Engineer: The target is the bacterial molybdopterin synthase sulfur carrier subunit: MTVLYFANARRITGFSEEEIPATEPLSISAFWEQLVQRHPDLASLRSSSRLARNNDFLTSSAHIEPTDEIAVIPPVSGG

The starting design is a 72-residue minibinder: QNLTKKQQKTLAKLLLKQFKDNKDEVLEIIKNGGIESLAEKYEDPDVQNLVGLMKDMSDKKIEKAIKEIMSQ

Modelled complex:
């Protein structure tokens, strides 16, 4: 799956975009667990960030497919 | 923070998807008062955050990206 990092997520990871291997569909929770394993400092952004799948914001019950493009969008207005 | 071309397109698409039947109105608002005018008019938290991410893009880049998406 392709992950796009915005704002503080980009600063933490050092990537604008990263390819992360996935072989099965992921829950939102499982997706975040994989991101945090790869980039531990993303844990601080998990509760405040929105996820978008293929240019649509995800609901909390959505699943992520191995071929999806996922945007990690932290808040920026809360300074 | 410099956004890649893909990141710019992703933000523009997400923004427009917030305004299903009002896309032409959104473009006019941006042309008249810049991207921050949307945050003043619309209280939606997703719109607020997208505007915050896009406000460092030039107004011309934002308008071009939106026009390109709307022409598809």

How does it sit?

Analyst: All structures and outcomes here are computed, not measured. In binder helix 1, K6, Q7, T10 and L11 meet the target strands around L4, F6 and E17, while L14 lies against target A52 and the N55 to F57 loop. In helix 4, D46 pairs with target R50, and N49 hydrogen-bonds to the backbone of target P74 and V76.

Engineer: What do L14->A and Q18->Y do?

Analyst: The variant comes out far behind in the prediction. Y18 keeps glutamine's contact with target F57, but A14 only grazes target N55 and F57, losing A52 and D56. Alanine probably leaves that patch underfilled.

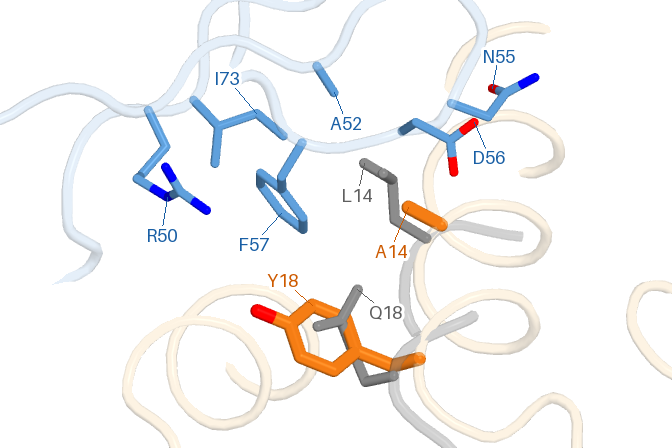
L14->A and Q18->Y near target A52, N55 and F57, with old side chains gray, new ones orange and target residues blue. These views use one predicted model apiece and draw its polar contacts as dashes; the text counts only contacts that most of the models share.

Engineer: And Q1->F, Q7->Y, G52->V and L53->A?

Analyst: They fall far behind the parent. Y7 reaches target R10 but loses glutamine's hydrogen bond to the target Y5 backbone, a plausible cost. V52 meets target V76, A53 trades V76 for target F6, and F1 finds no lasting partner.

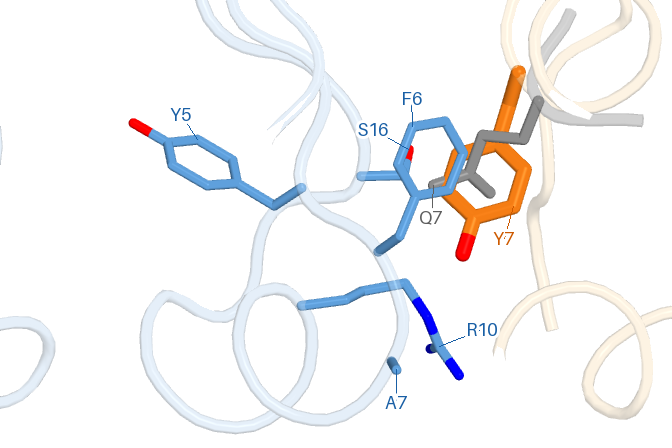
Q7->Y beside target Y5, F6, R10 and S16.

Engineer: What about K6->M, Q7->L, D46->G and L53->A?

Analyst: This variant also lands far behind, with no reliable placement on the target. It removes the side chains that formed salt bridges with target E17 and R50 and bonded to Y5, but their separate costs are unknown.

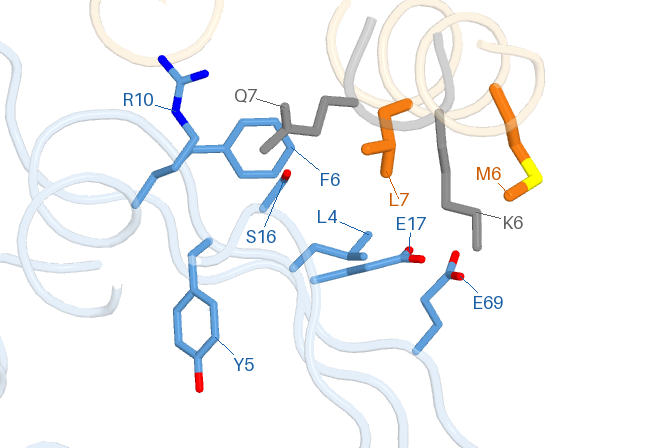
Q7->L and K6->M near target Y5, F6 and E17.

Engineer: How do T10->V and Q18->K fare?

Analyst: They come out ahead in the prediction, forming the new parent. V10 keeps threonine's contact with target L4, and swapping a hydroxyl for a methyl may suit that nonpolar surface. K18 still touches target F57, though near the like-charged R50. Binder K17 gains a hydrogen bond to the target N55 backbone. Either substitution could be responsible.

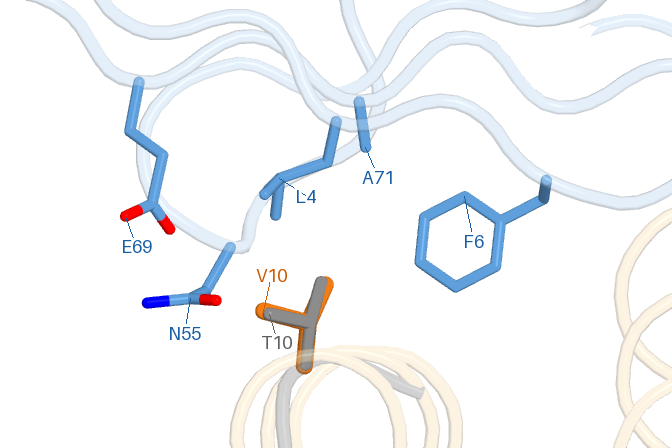
T10->V beside target L4 and F6.

Engineer: What happens with L14->A and K17->Y?

Analyst: The prediction puts them far behind. A14 again gives up most of leucine's contact, and Y17 touches target D56 instead of bonding to N55. The repeat strengthens the suspicion that alanine is too small here.

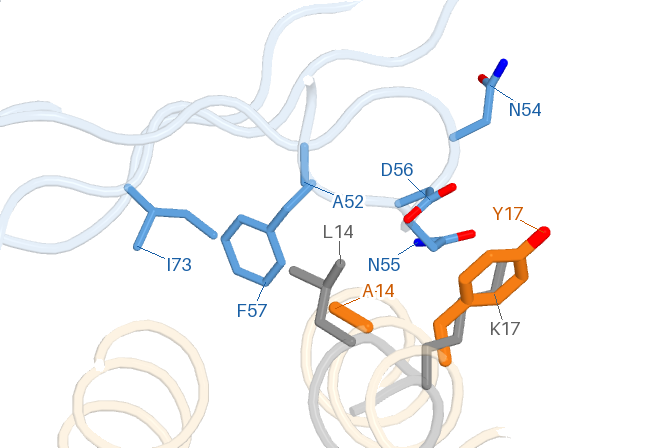
L14->A and K17->Y near target A52, N55, D56 and F57.

Engineer: And V10->L with N49->D?

Analyst: That pair trails by a wide margin. L10 extends beyond target L4 to F6 and A71, but D49 loses the bonds to target P74 and V76. Unlike asparagine, charged aspartate cannot donate a hydrogen bond to a backbone carbonyl, which may explain the drop.

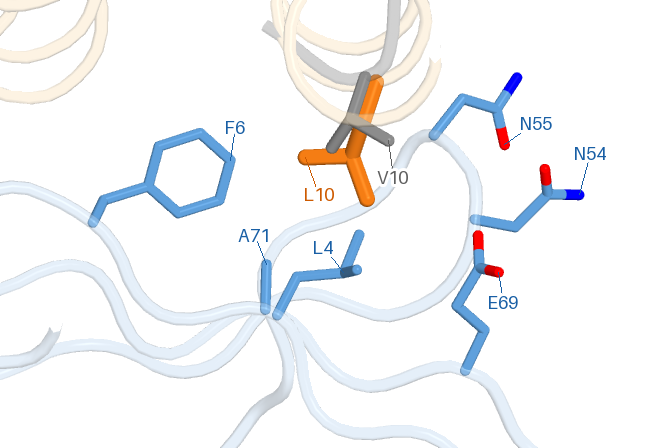
V10->L near target L4, F6 and A71.

Engineer: What of K6->R, V10->L, L11->A and K17->A?

Analyst: They come out behind. R6 preserves the parent's salt bridges with target E17 and E69. L10 shifts from target L4 to F6, A11 leaves F6, and A17 loses the bond to target N55. These losses may add up.

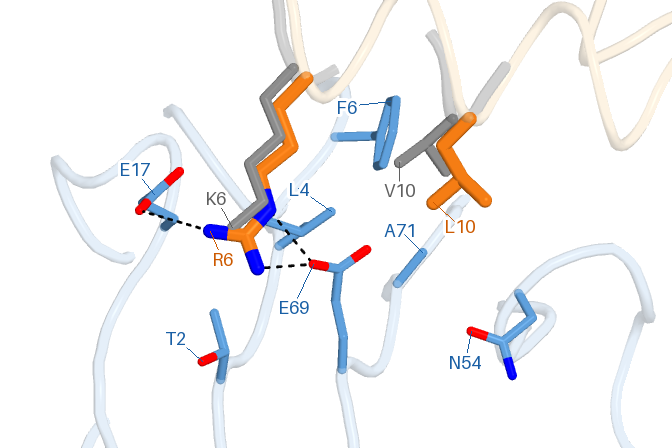
K6->R and V10->L near target L4, F6, E17 and E69.

Engineer: How about N2->W, V10->N, K17->L and N49->W?

Analyst: The variant ends up far behind, and its position on the target is uncertain. The replaced residues bonded to target R10, N55, P74 and V76 or touched L4, so no single cause stands out.

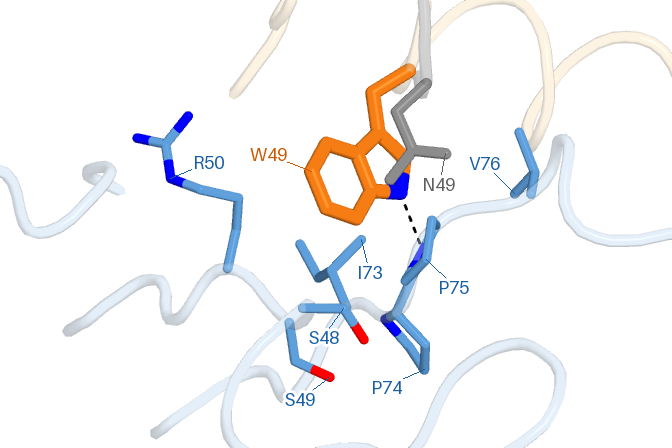
N49->W near target P74, P75 and V76.

Engineer: What do K6->L and L14->F give?

Analyst: A variant far behind in the prediction. L6 still touches target L4 and E17 but cannot form salt bridges. F14 reaches target I73 and leaves F57, as binder K18 and L50 also do. The ring may be too bulky, though the lost charge could matter as much.

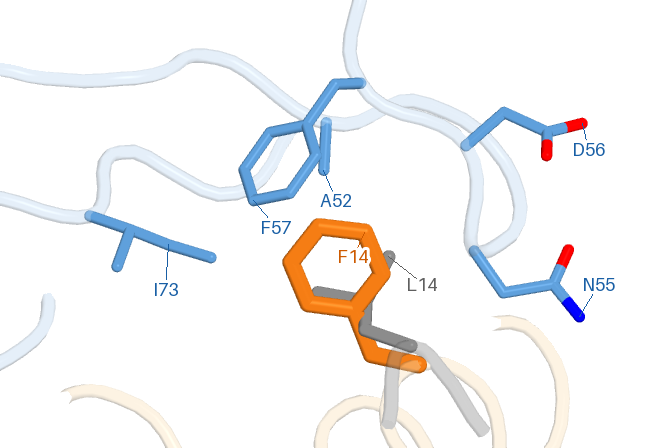
L14->F among target A52, N55, F57 and I73.

Engineer: And G52->L with M70->I?

Analyst: This pair comes out ahead and becomes the parent. Where glycine only brushed target V76, L52 rests against it. Leucine offers nonpolar surface and generally favors a helix more than glycine does. Position 70, in helix 5, has no lasting target contact either way, though I70 could act through the fold.

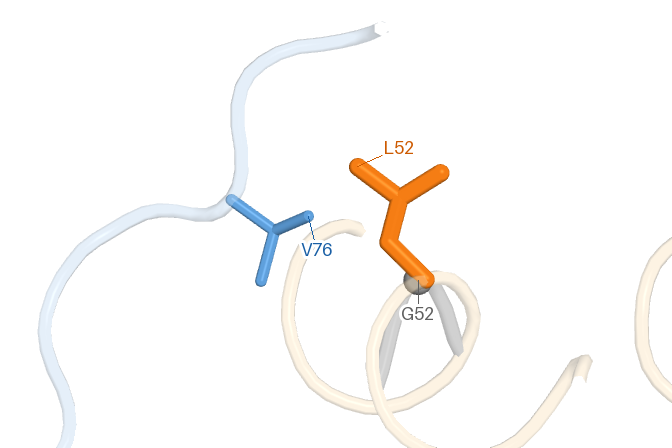
G52->L beside target V76.

Engineer: What follows from Q7->R and N49->F?

Analyst: The variant drops far behind. R7 loses the parent's bonds to the target Y5 and S16 backbone and approaches the like-charged R10. F49 touches target R50, I73 and P75 but cannot make asparagine's hydrogen bonds.

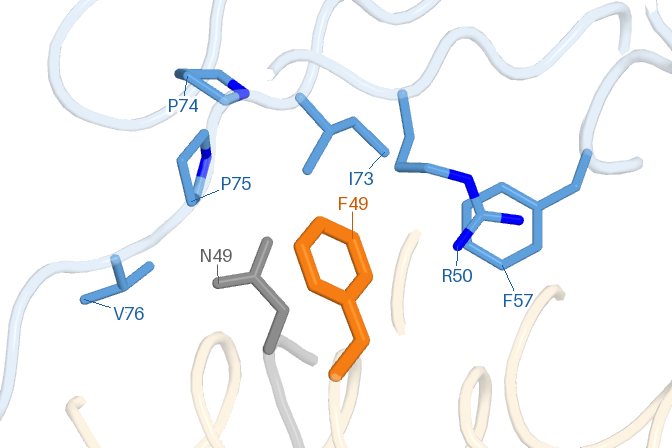
N49->F near target R50, I73 and P75.

Engineer: And Q7->M with N49->F?

Analyst: Far behind as well. M7 touches only target F6, and F49 lies against target R50, F57, I73 and P74. Even with position 7 uncharged the deficit is large, which points toward the lost backbone bonds.

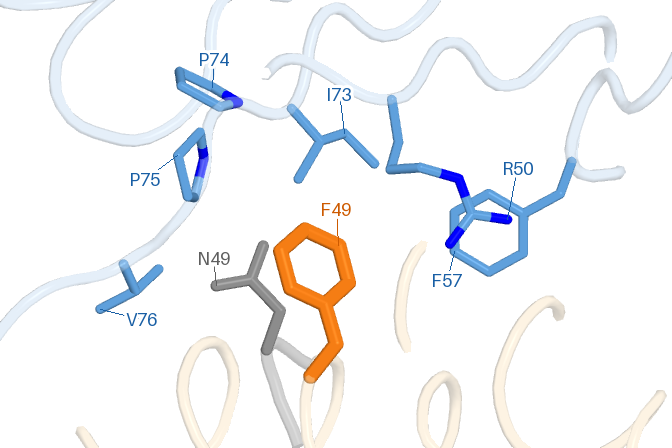
N49->F near target R50, F57, I73 and P74.

Engineer: How do L14->I and L53->S compare?

Analyst: They come out about level, so the parent stays. I14 keeps target A52, N55 and F57, trading D56 for I73, so a leucine-sized aliphatic residue seems acceptable. S53 moves from target V76 to F6, suggesting that L53 is not essential here.

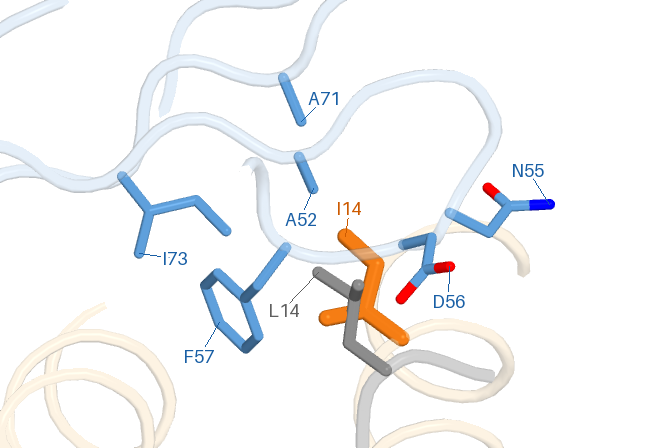
L14->I among target A52, N55, F57 and I73.

Engineer: What about K20->P, I30->V, K61->R and K64->S?

Analyst: The prediction puts them ahead, and all are carried forward. These positions lie in a loop and helices 2 and 5, with no steady hold on the target before or after, so contacts do not explain the gain. Proline might stiffen the loop, but that is a guess.

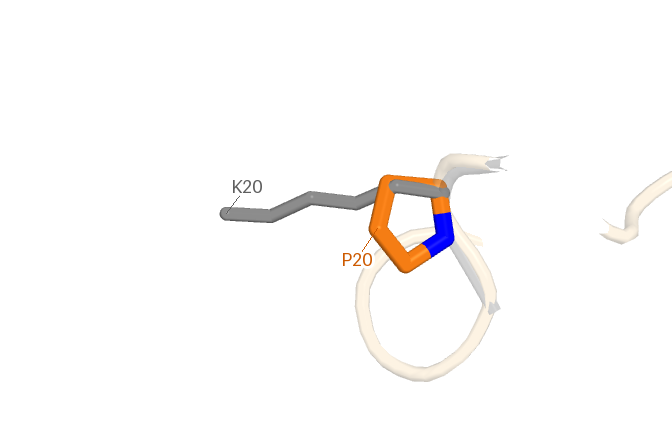
K20->P, with no target residue close enough to draw.

Engineer: And N2->D with T4->Q?

Analyst: They fall behind. In the binder's opening loop, D2 still grazes target R10, but both positions lose their faint touch on target S16. Binder L3 also leaves target F6, so the loop may sit less well.

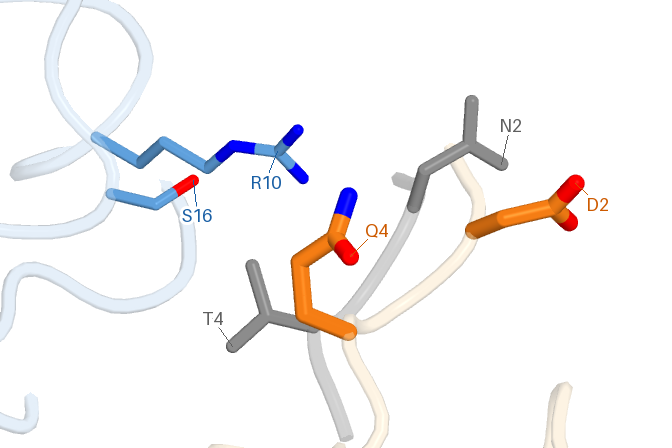
N2->D and T4->Q near target R10 and S16.

Engineer: What do L11->A and S64->K do?

Analyst: The variant roughly ties with the parent, which is kept. A11 loses target F6 while binder L53 picks it up, perhaps compensating. Position 64 remains off the interface.

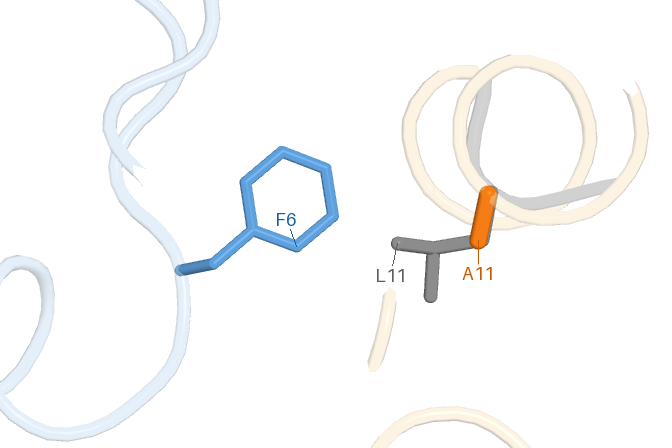
L11->A beside target F6.

Engineer: And Q1->N with L52->G?

Analyst: They come out behind in the prediction. N1 loses a faint touch on target R10 and R11, and G52 gives up most of the contact with target V76. That fits a useful role for L52, although it never changes alone.

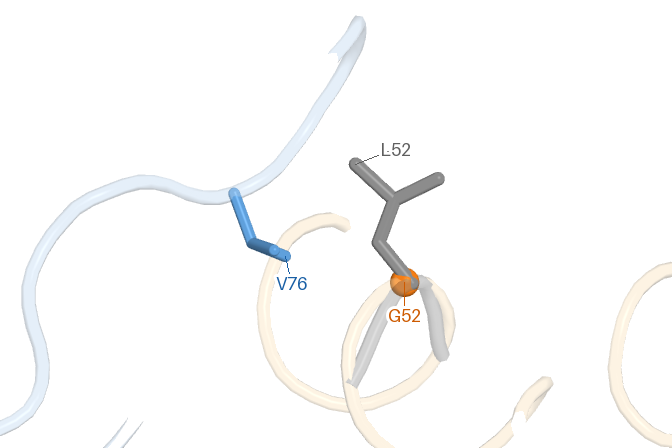
L52->G beside target V76.

Engineer: Which design is best overall?

Analyst: The one carrying T10->V, Q18->K, G52->L, M70->I, K20->P, I30->V, K61->R and K64->S. It comes out far ahead of the start, with a confidently predicted interface: QNLTKKQQKVLAKLLLKKFPDNKDEVLEIVKNGGIESLAEKYEDPDVQNLVLLMKDMSDKRIESAIKEIISQ

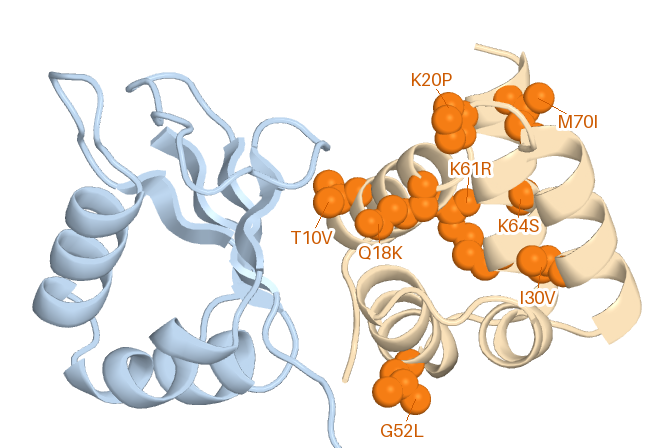
The final complex, with the target pale blue, the binder pale orange and side chains that differ from the start as orange spheres.

Engineer: What does this target want from a binder?

Analyst: Substitutions come in groups, so each preference is an inference. The predictions favor the amides Q7 and N49, bonded to the target backbone at Y5 and S16 and at P74 and V76. They favor aliphatic contact: valine at binder position 10 against target L4 and F6, leucine or isoleucine at 14 against target A52 and F57, and leucine at 52 against target V76. The best design also keeps binder K6 paired with target E17 and E69, and binder D46 with target R50. Binder positions 11 and 53 appear more forgiving. The predictions argue against alanine or phenylalanine at 14, removing the charge at 6, and trading either amide for a hydrophobic or charged side chain, even one that touches more of the target.